# A nanobody against an ArnR1-like winged helix-turn-helix domain

A leucine, exposed on a helix among charged side chains, is the most distinctive residue of this site. The target is an ArnR1-like winged helix-turn-helix domain-containing protein from unclassified Candidatus Bathyarchaeota, and the binder is a 112-residue nanobody.

Target sequence: MNRLLKLYRWRETCVHRNVSESFPSSSEKRSRIRLCLDVLRTISRGVAKPTNIMYRSNLSWGTLMRILDLLTEEGLVEFEIIGKRKIYRITRKGLDTLEYYRKIEEIFMSIE

Starting nanobody: EVQLVESGGGLVQAGGSLRLSCVASGITVEDSLLAWYRQPPGNERDWVATIYRTYIDYADSVKGRFTVSRDNAKNTLYLQMNSLEPEDTATYYCWDLFNRIWGQGTLVTVSS

Predicted starting complex, target first:
């Protein structure tokens, strides 16, 4: 899968699945992408338990679980089950994604 | 086996500088997700900084004062700490997220 198609699928997953009943505005789309990236960054910092991720991300449980499912589906995070709890960590694909978005953000920061 | 060995800790006066080193074996620092954590006396470990390839992230409390870097030839991660304050007093740890390996830590004491 080429990089452009992969990026398109990732954006569609994070943006559209969070607001399936309506077309979000452009500022709402940026907020949802930012939210998914914030969760990914939190996990990249070693925050592994969903309750701790929820606290650091200031999200509802339902919203967090949807984001974690999307990130897992795209291979950006993975989990293992210890007892009855899922313990998350970022994958190399997830780290590559953070690096890619950081480079894109740097290019466009100077526009504002 | 994977090992991380921190060094460079010591006693320094407020306003001073110190450089910590984390020598790695069993991994390549260039391709790893590495982080600095610190544990103030009587407290939990706090995230300080993360580095993965060109992606670098800092805790707000150290941004602008601390700089993380690598020497790939020596397989070593560095933390340059400037403008040190007594609140920076802690045991500093190097962390490999993928292998979940901590170093033994190096103590930094900042006196007023």
């Amino acid at each position: 899968m080429n990089r452009l198609l992969k990026l398109y699928r990732w954006r569609e997953t994070c943006v559209h699945r969070n607001v399936s009943e309506s077309f979000p505005s452009s500022s709402e789309k940026r907020s949802r992408i930012r939210l998914c990236l914030d969760v990914l960054r939190t996990i990249s910092r070693g925050v592994a338990k969903p309750t701790n991720i929820m606290y650091r991300s200031n999200l509802s449980w339902g919203t967090l679980m949807r984001i974690l499912d999307l990130l897992t589906e795209e291979g950006l995070v993975e989990f293992e089950i210890i007892g009855k709890r899922k313990i998350y960590r970022i994958t190399r694909k997830g780290l590559d994604t953070l690096e890619y978005y950081r480079k894109i953000e740097e290019i466009f920061m100077s526009i504002e | 086996e994977v090992q991380l060995v921190e060094s460079g800790g010591g006693l320094v006066q407020a306003g001073g500088s110190l450089r910590l080193s984390c020598v790695a074996s069993g991994i390549t620092v260039e391709d790893s997700l590495l982080a600095w954590y610190r544990q103030p006396p009587g407290n939990e470990r706090d995230w300080v900084a993360t580095i993965y390839r060109t992606y670098i992230d800092y805790a707000d409390s150290v941004k602008g004062r601390f700089t993380v870097s690598r020497d790939n030839a020596k397989n070593t991660l560095y933390l340059q700490m400037n403008s040190l304050e007594p609140e920076d007093t802690a045991t500093y740890y190097c962390w490999d997220l993928f292998n979940r390996i901590w170093g033994q830590g190096t103590l930094v004491t900042v006196s007023s």

All structures and changes in binding are computational predictions, not laboratory measurements. Numbering is sequential along each chain and follows no antibody scheme. Each variant is compared with the template, the best design up to that point.

## CDR1 and the CDR2 backbone contacts

T28D replaces the binder's Thr28, a CDR1 residue with no steady target contact. The expectation is that it leaves binding about unchanged, and it is not kept. Asp28 also stays clear of the target. The binder's Asp31 gains a salt bridge to target Arg92, without evident benefit.

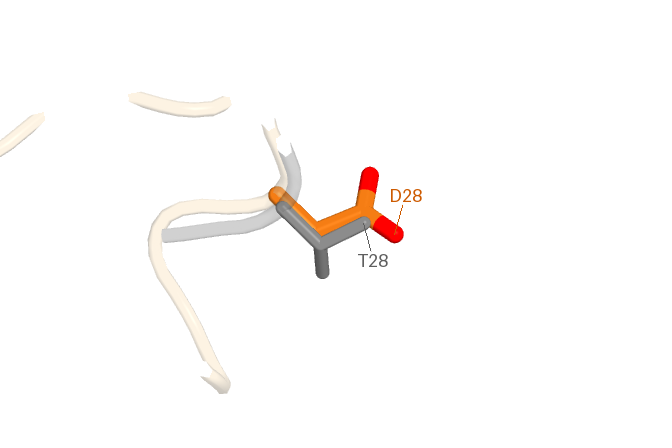
T28D, with no target residue near enough to draw; close-ups show the old side chain in gray, the new in orange and target residues in blue. These views use one predicted model apiece and draw its polar contacts as dashes; the description keeps to bonds found in a majority of the models.

In CDR2, Thr54 hydrogen-bonds to target Glu99 through both backbone and side chain. Should the binder carry T54S, its predicted affinity holds steady, so the template stands. Serine preserves these bonds, suggesting that the threonine methyl group is dispensable.

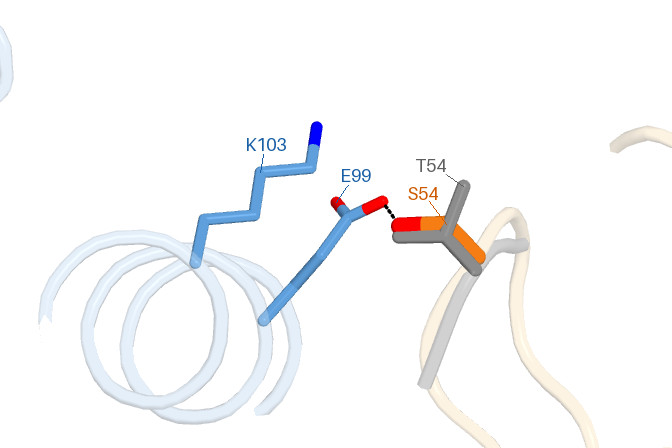
T54S with target Glu99 and Lys103.

The binder is next changed by S32D, at a CDR1 serine without lasting contact with the target. What follows for predicted binding is enhancement, and Asp32 enters the template. It makes no steady contact either, and the binder's Tyr52 loses a hydrogen bond to target Arg92, so the contacts do not explain the gain. Longer-range attraction to the target's arginines is one possibility.

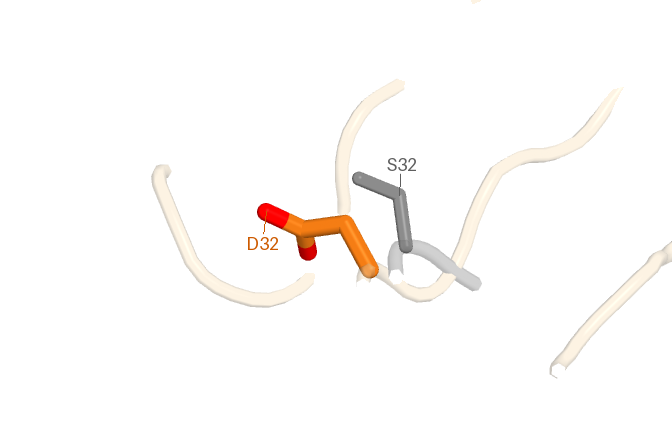
S32D, with no target residue close enough to show.

I56T alters a CDR2 isoleucine whose backbone hydrogen-bonds to target Arg102. The model suggests that binding is essentially unaffected, and Ile56 stays. Thr56 makes the same bond, as is reasonable for a contact that does not use the side chain.

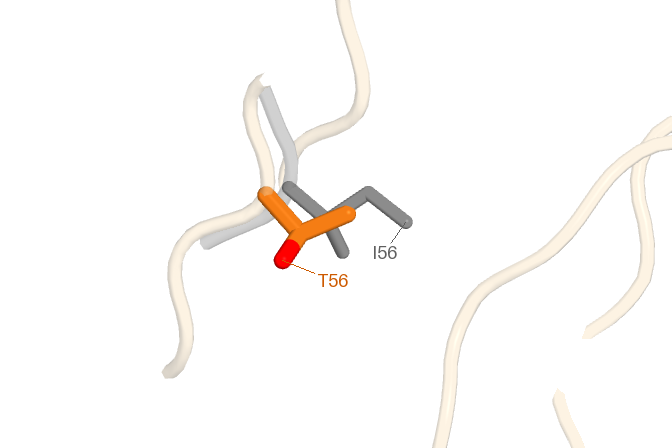
I56T, with no target residue within drawing range.

## The helix face around target Asp96 and Glu99

The template's Arg53, in CDR2, forms salt bridges with target Asp96 and Glu99 and packs against the latter. With R53K, predicted affinity falls. Lysine retains the packing and the bridge to Asp96 but loses the bridge to Glu99. Its compact amino group probably spans the carboxylates less well than arginine's broad guanidinium.

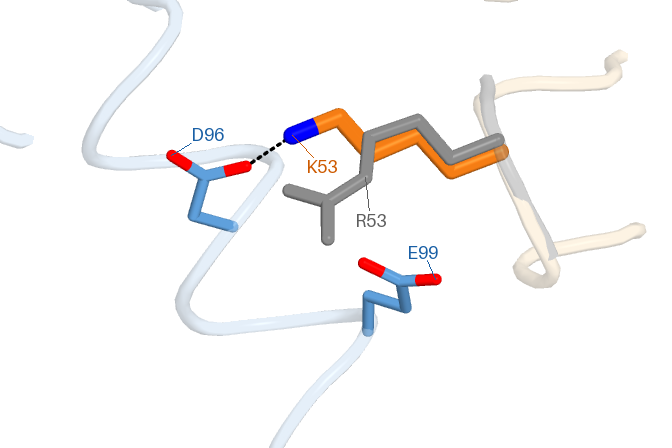
R53K with target Asp96 and Glu99.

R53F exchanges the same bridging arginine for an aromatic residue. The computed consequence is impaired binding, and Arg53 is retained. Phe53 rests against Glu99 but forms no salt bridge, so packing alone appears insufficient on this acidic patch.

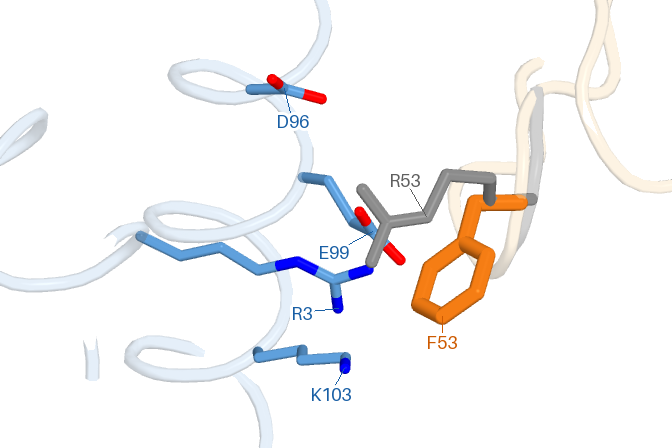
R53F with target Arg3, Asp96, Glu99 and Lys103.

Y52I replaces the neighboring CDR2 tyrosine, which lies against target Leu95 and Asp96 and hydrogen-bonds to Asp96. The prediction is that it greatly weakens binding, and it is discarded. The complex cannot be modelled reliably enough to assign new contacts. Isoleucine presumably lacks the reach and polarity to serve a leucine and a carboxylate together.

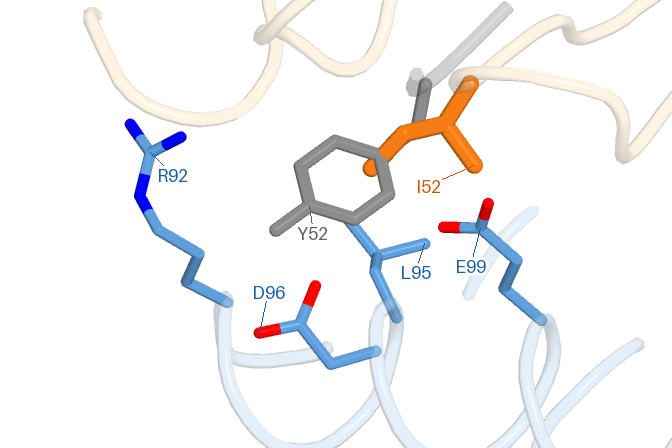
Y52I with target Arg92, Leu95, Asp96 and Glu99.

Back in CDR1, the backbone of Asp31 hydrogen-bonds to target Arg92, on the same helix. Should the binder carry D31E, its modelled affinity stays about level, and the template is unaltered. Glu31 keeps the backbone bond, and its extra length adds no contact.

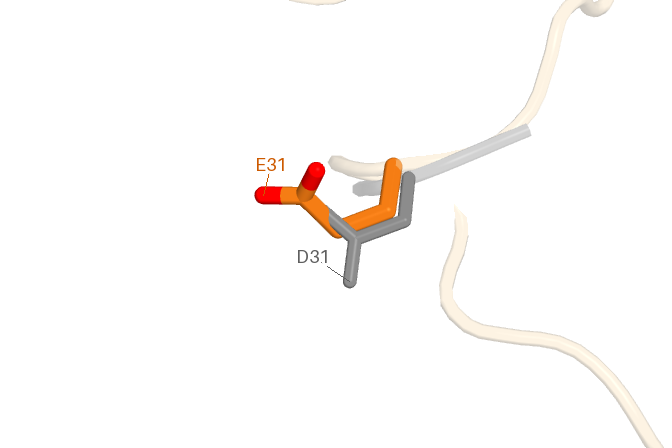
D31E, with no target residue near enough to include.

The binder is then changed by T54E, at the CDR2 threonine that hydrogen-bonds to target Glu99. A large impairment of predicted binding follows, and Thr54 remains. Glu54 keeps the backbone bond and packs against Glu99, but the side-chain hydrogen bond disappears. Given that serine is tolerated, the likely cause is the exchange of a small donor for a carboxylate that repels the target's own.

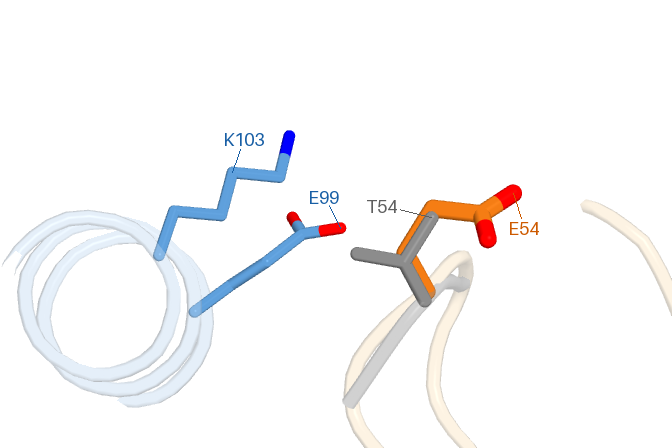
T54E with target Glu99 and Lys103.

## The CDR2 tip and the base of CDR3

Y55F removes the hydroxyl from Tyr55, a CDR2 residue nestled against target Leu98, Glu99 and Arg102. The expectation is that binding weakens sharply, so Tyr55 is kept. Phe55 still meets Leu98 and Glu99 but no longer Arg102. Lost contact with that arginine may contribute, although no hydrogen bond from the tyrosine is seen that would explain so large an effect.

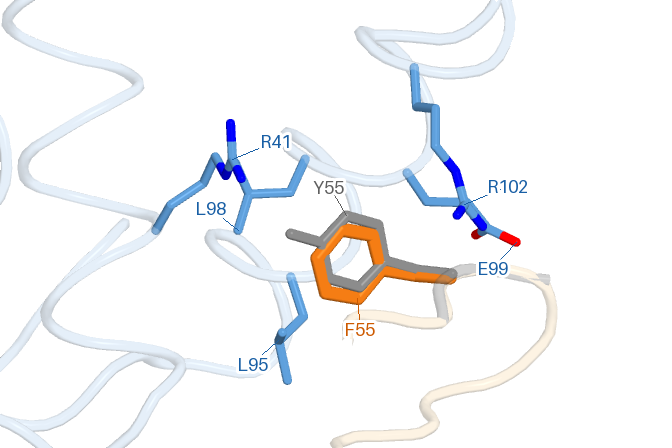
Y55F with target Arg41, Leu95, Leu98, Glu99 and Arg102.

In CDR3, Leu97 only grazes target Ile90. With L97G, predicted affinity rises, and Gly97 joins Asp32 in the template. Glycine makes no steady contact, while the binder's Asp31 gains a salt bridge to target Arg92. That bridge also accompanies T28D without benefit, so it is an incomplete explanation. Less bulk or greater flexibility may let the loops settle more favorably.

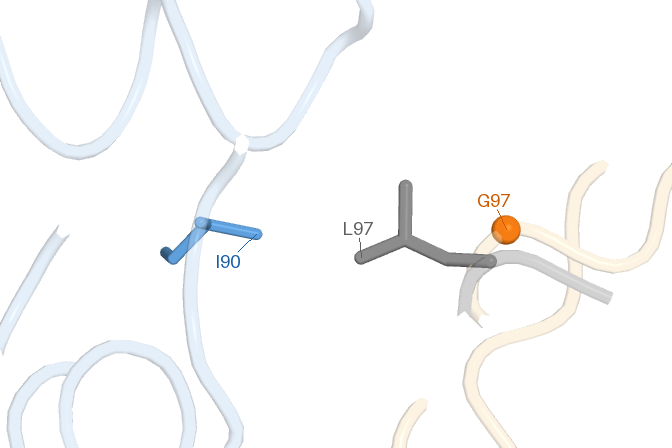
L97G with target Ile90.

## CDR2 between the target helices

Y52T shortens the binder tyrosine that covers target Leu95 and hydrogen-bonds to Asp96. The modelled result is severe impairment, and the mutation is dropped. Thr52 still touches Leu95 but bonds to Glu99 instead. The binder's Thr54 loses its backbone bond to Glu99 and Tyr55 leaves Leu98. New contacts, including a bridge from binder Asp57 to target Arg102, do not compensate. Together with Y52I, this suggests that the full tyrosine holds CDR2 in register.

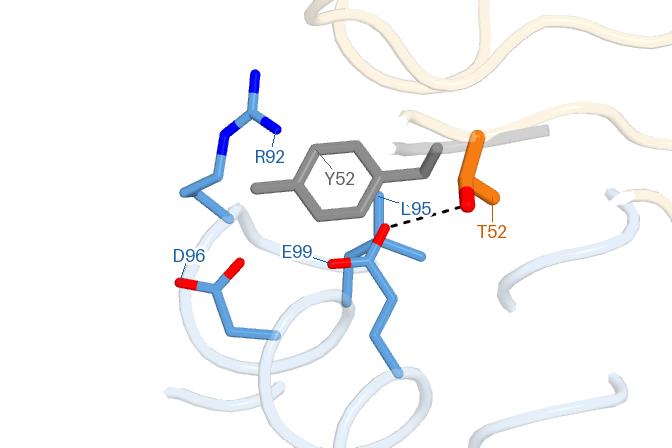
Y52T with target Arg92, Leu95, Asp96 and Glu99.

D57N neutralizes the CDR2 aspartate that forms a salt bridge with target Arg45, on another helix. The prediction is that binding becomes far weaker, so Asp57 stays. Asn57 merely brushes Arg45, and new packing of the binder's Trp95 against target Arg45 and Gly46 does not offset the loss. Because the side chains are similar in size, charge is probably what matters.

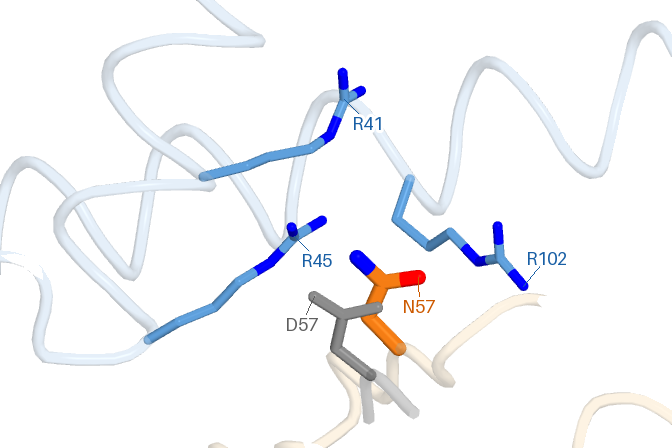
D57N with target Arg41, Arg45 and Arg102.

Y55L puts an aliphatic side chain where the binder's Tyr55 meets target Leu98, Glu99 and Arg102. Predicted affinity falls, though less steeply than with Y55F, and the template stands. Leu55 touches the same residues, while hydrogen bonding to Arg102 passes from the binder's Ile56 to Thr54. Leucine may preserve the packing only by shifting the loop.

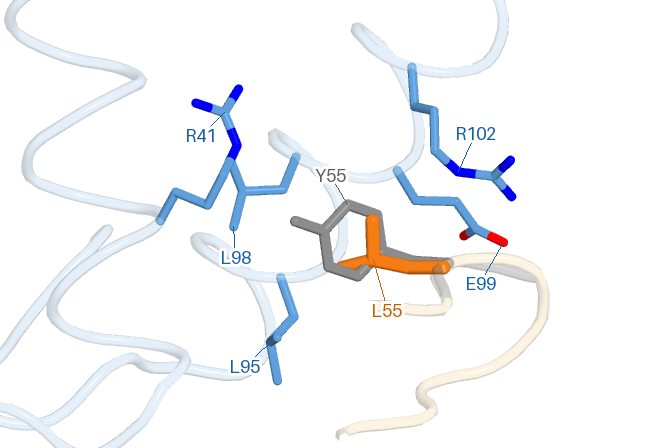
Y55L with target Arg41, Leu95, Leu98, Glu99 and Arg102.

Y55E introduces a charge in place of the same tyrosine and its packing. What follows for computed binding is a large loss, and tyrosine is again retained. No dependable binding arrangement emerges. A carboxylate is plausibly ill suited to lie beside target Leu98 and Glu99, despite the nearby Arg102.

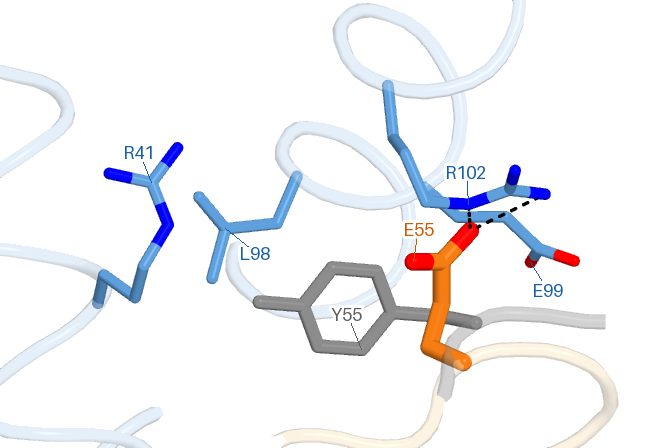
Y55E with target Arg41, Leu98, Glu99 and Arg102.

## CDR1 beside target Leu95

L33Y enlarges a CDR1 leucine that packs against target Leu95. The expectation is that it strengthens binding, and it is carried forward. Tyr33 keeps the Leu95 contact, extends to target Ile90 and hydrogen-bonds to the backbone of target Ser44. The ring probably covers more nonpolar surface while its hydroxyl ties it to the adjacent helix.

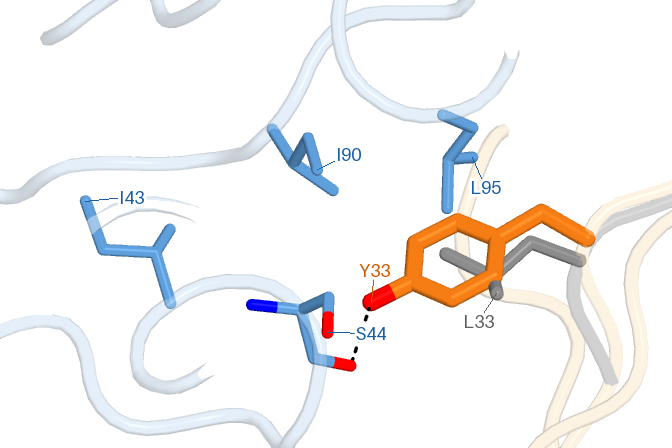
L33Y with target Ile43, Ser44, Ile90 and Leu95.

## The assembled interface

The best design combines S32D, L97G and L33Y. Its interface is modelled with confidence, and its predicted binding is far better than that of the starting nanobody.

Final nanobody: EVQLVESGGGLVQAGGSLRLSCVASGITVEDDYLAWYRQPPGNERDWVATIYRTYIDYADSVKGRFTVSRDNAKNTLYLQMNSLEPEDTATYYCWDGFNRIWGQGTLVTVSS

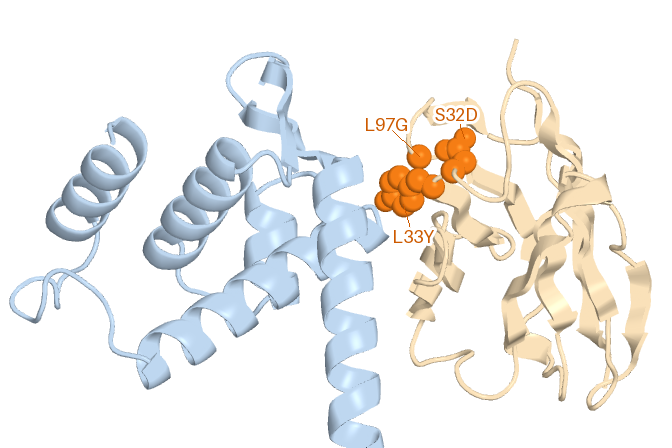
The final complex, with the target in pale blue, the binder in pale orange and side chains that differ from the start as orange spheres.

The predictions favor aromatic packing along the target's Leu95 helix, bordered by matched charges. Tyrosine is preferred at binder position 33, for target Ile90, Leu95 and Ser44; at 52, for Leu95 and Asp96; and at 55, for Leu98, Glu99 and Arg102. Position 53 favors arginine beside target Asp96 and Glu99, position 54 a small hydroxyl for Glu99, and position 57 aspartate for Arg45.

Asp32 and Gly97 are favored without steady contacts, while positions 28, 31 and 56 tolerate the substitutions tried. Other modelled contacts are untested by mutation: binder Tyr37 and Trp47 with target Arg45, Phe98 with Arg92 and Leu95, and Arg100 with Glu80. The predictions argue against shrinking Tyr52, replacing Tyr55 even with phenylalanine, giving up Arg53, neutralizing Asp57 or placing a carboxylate against target Glu99.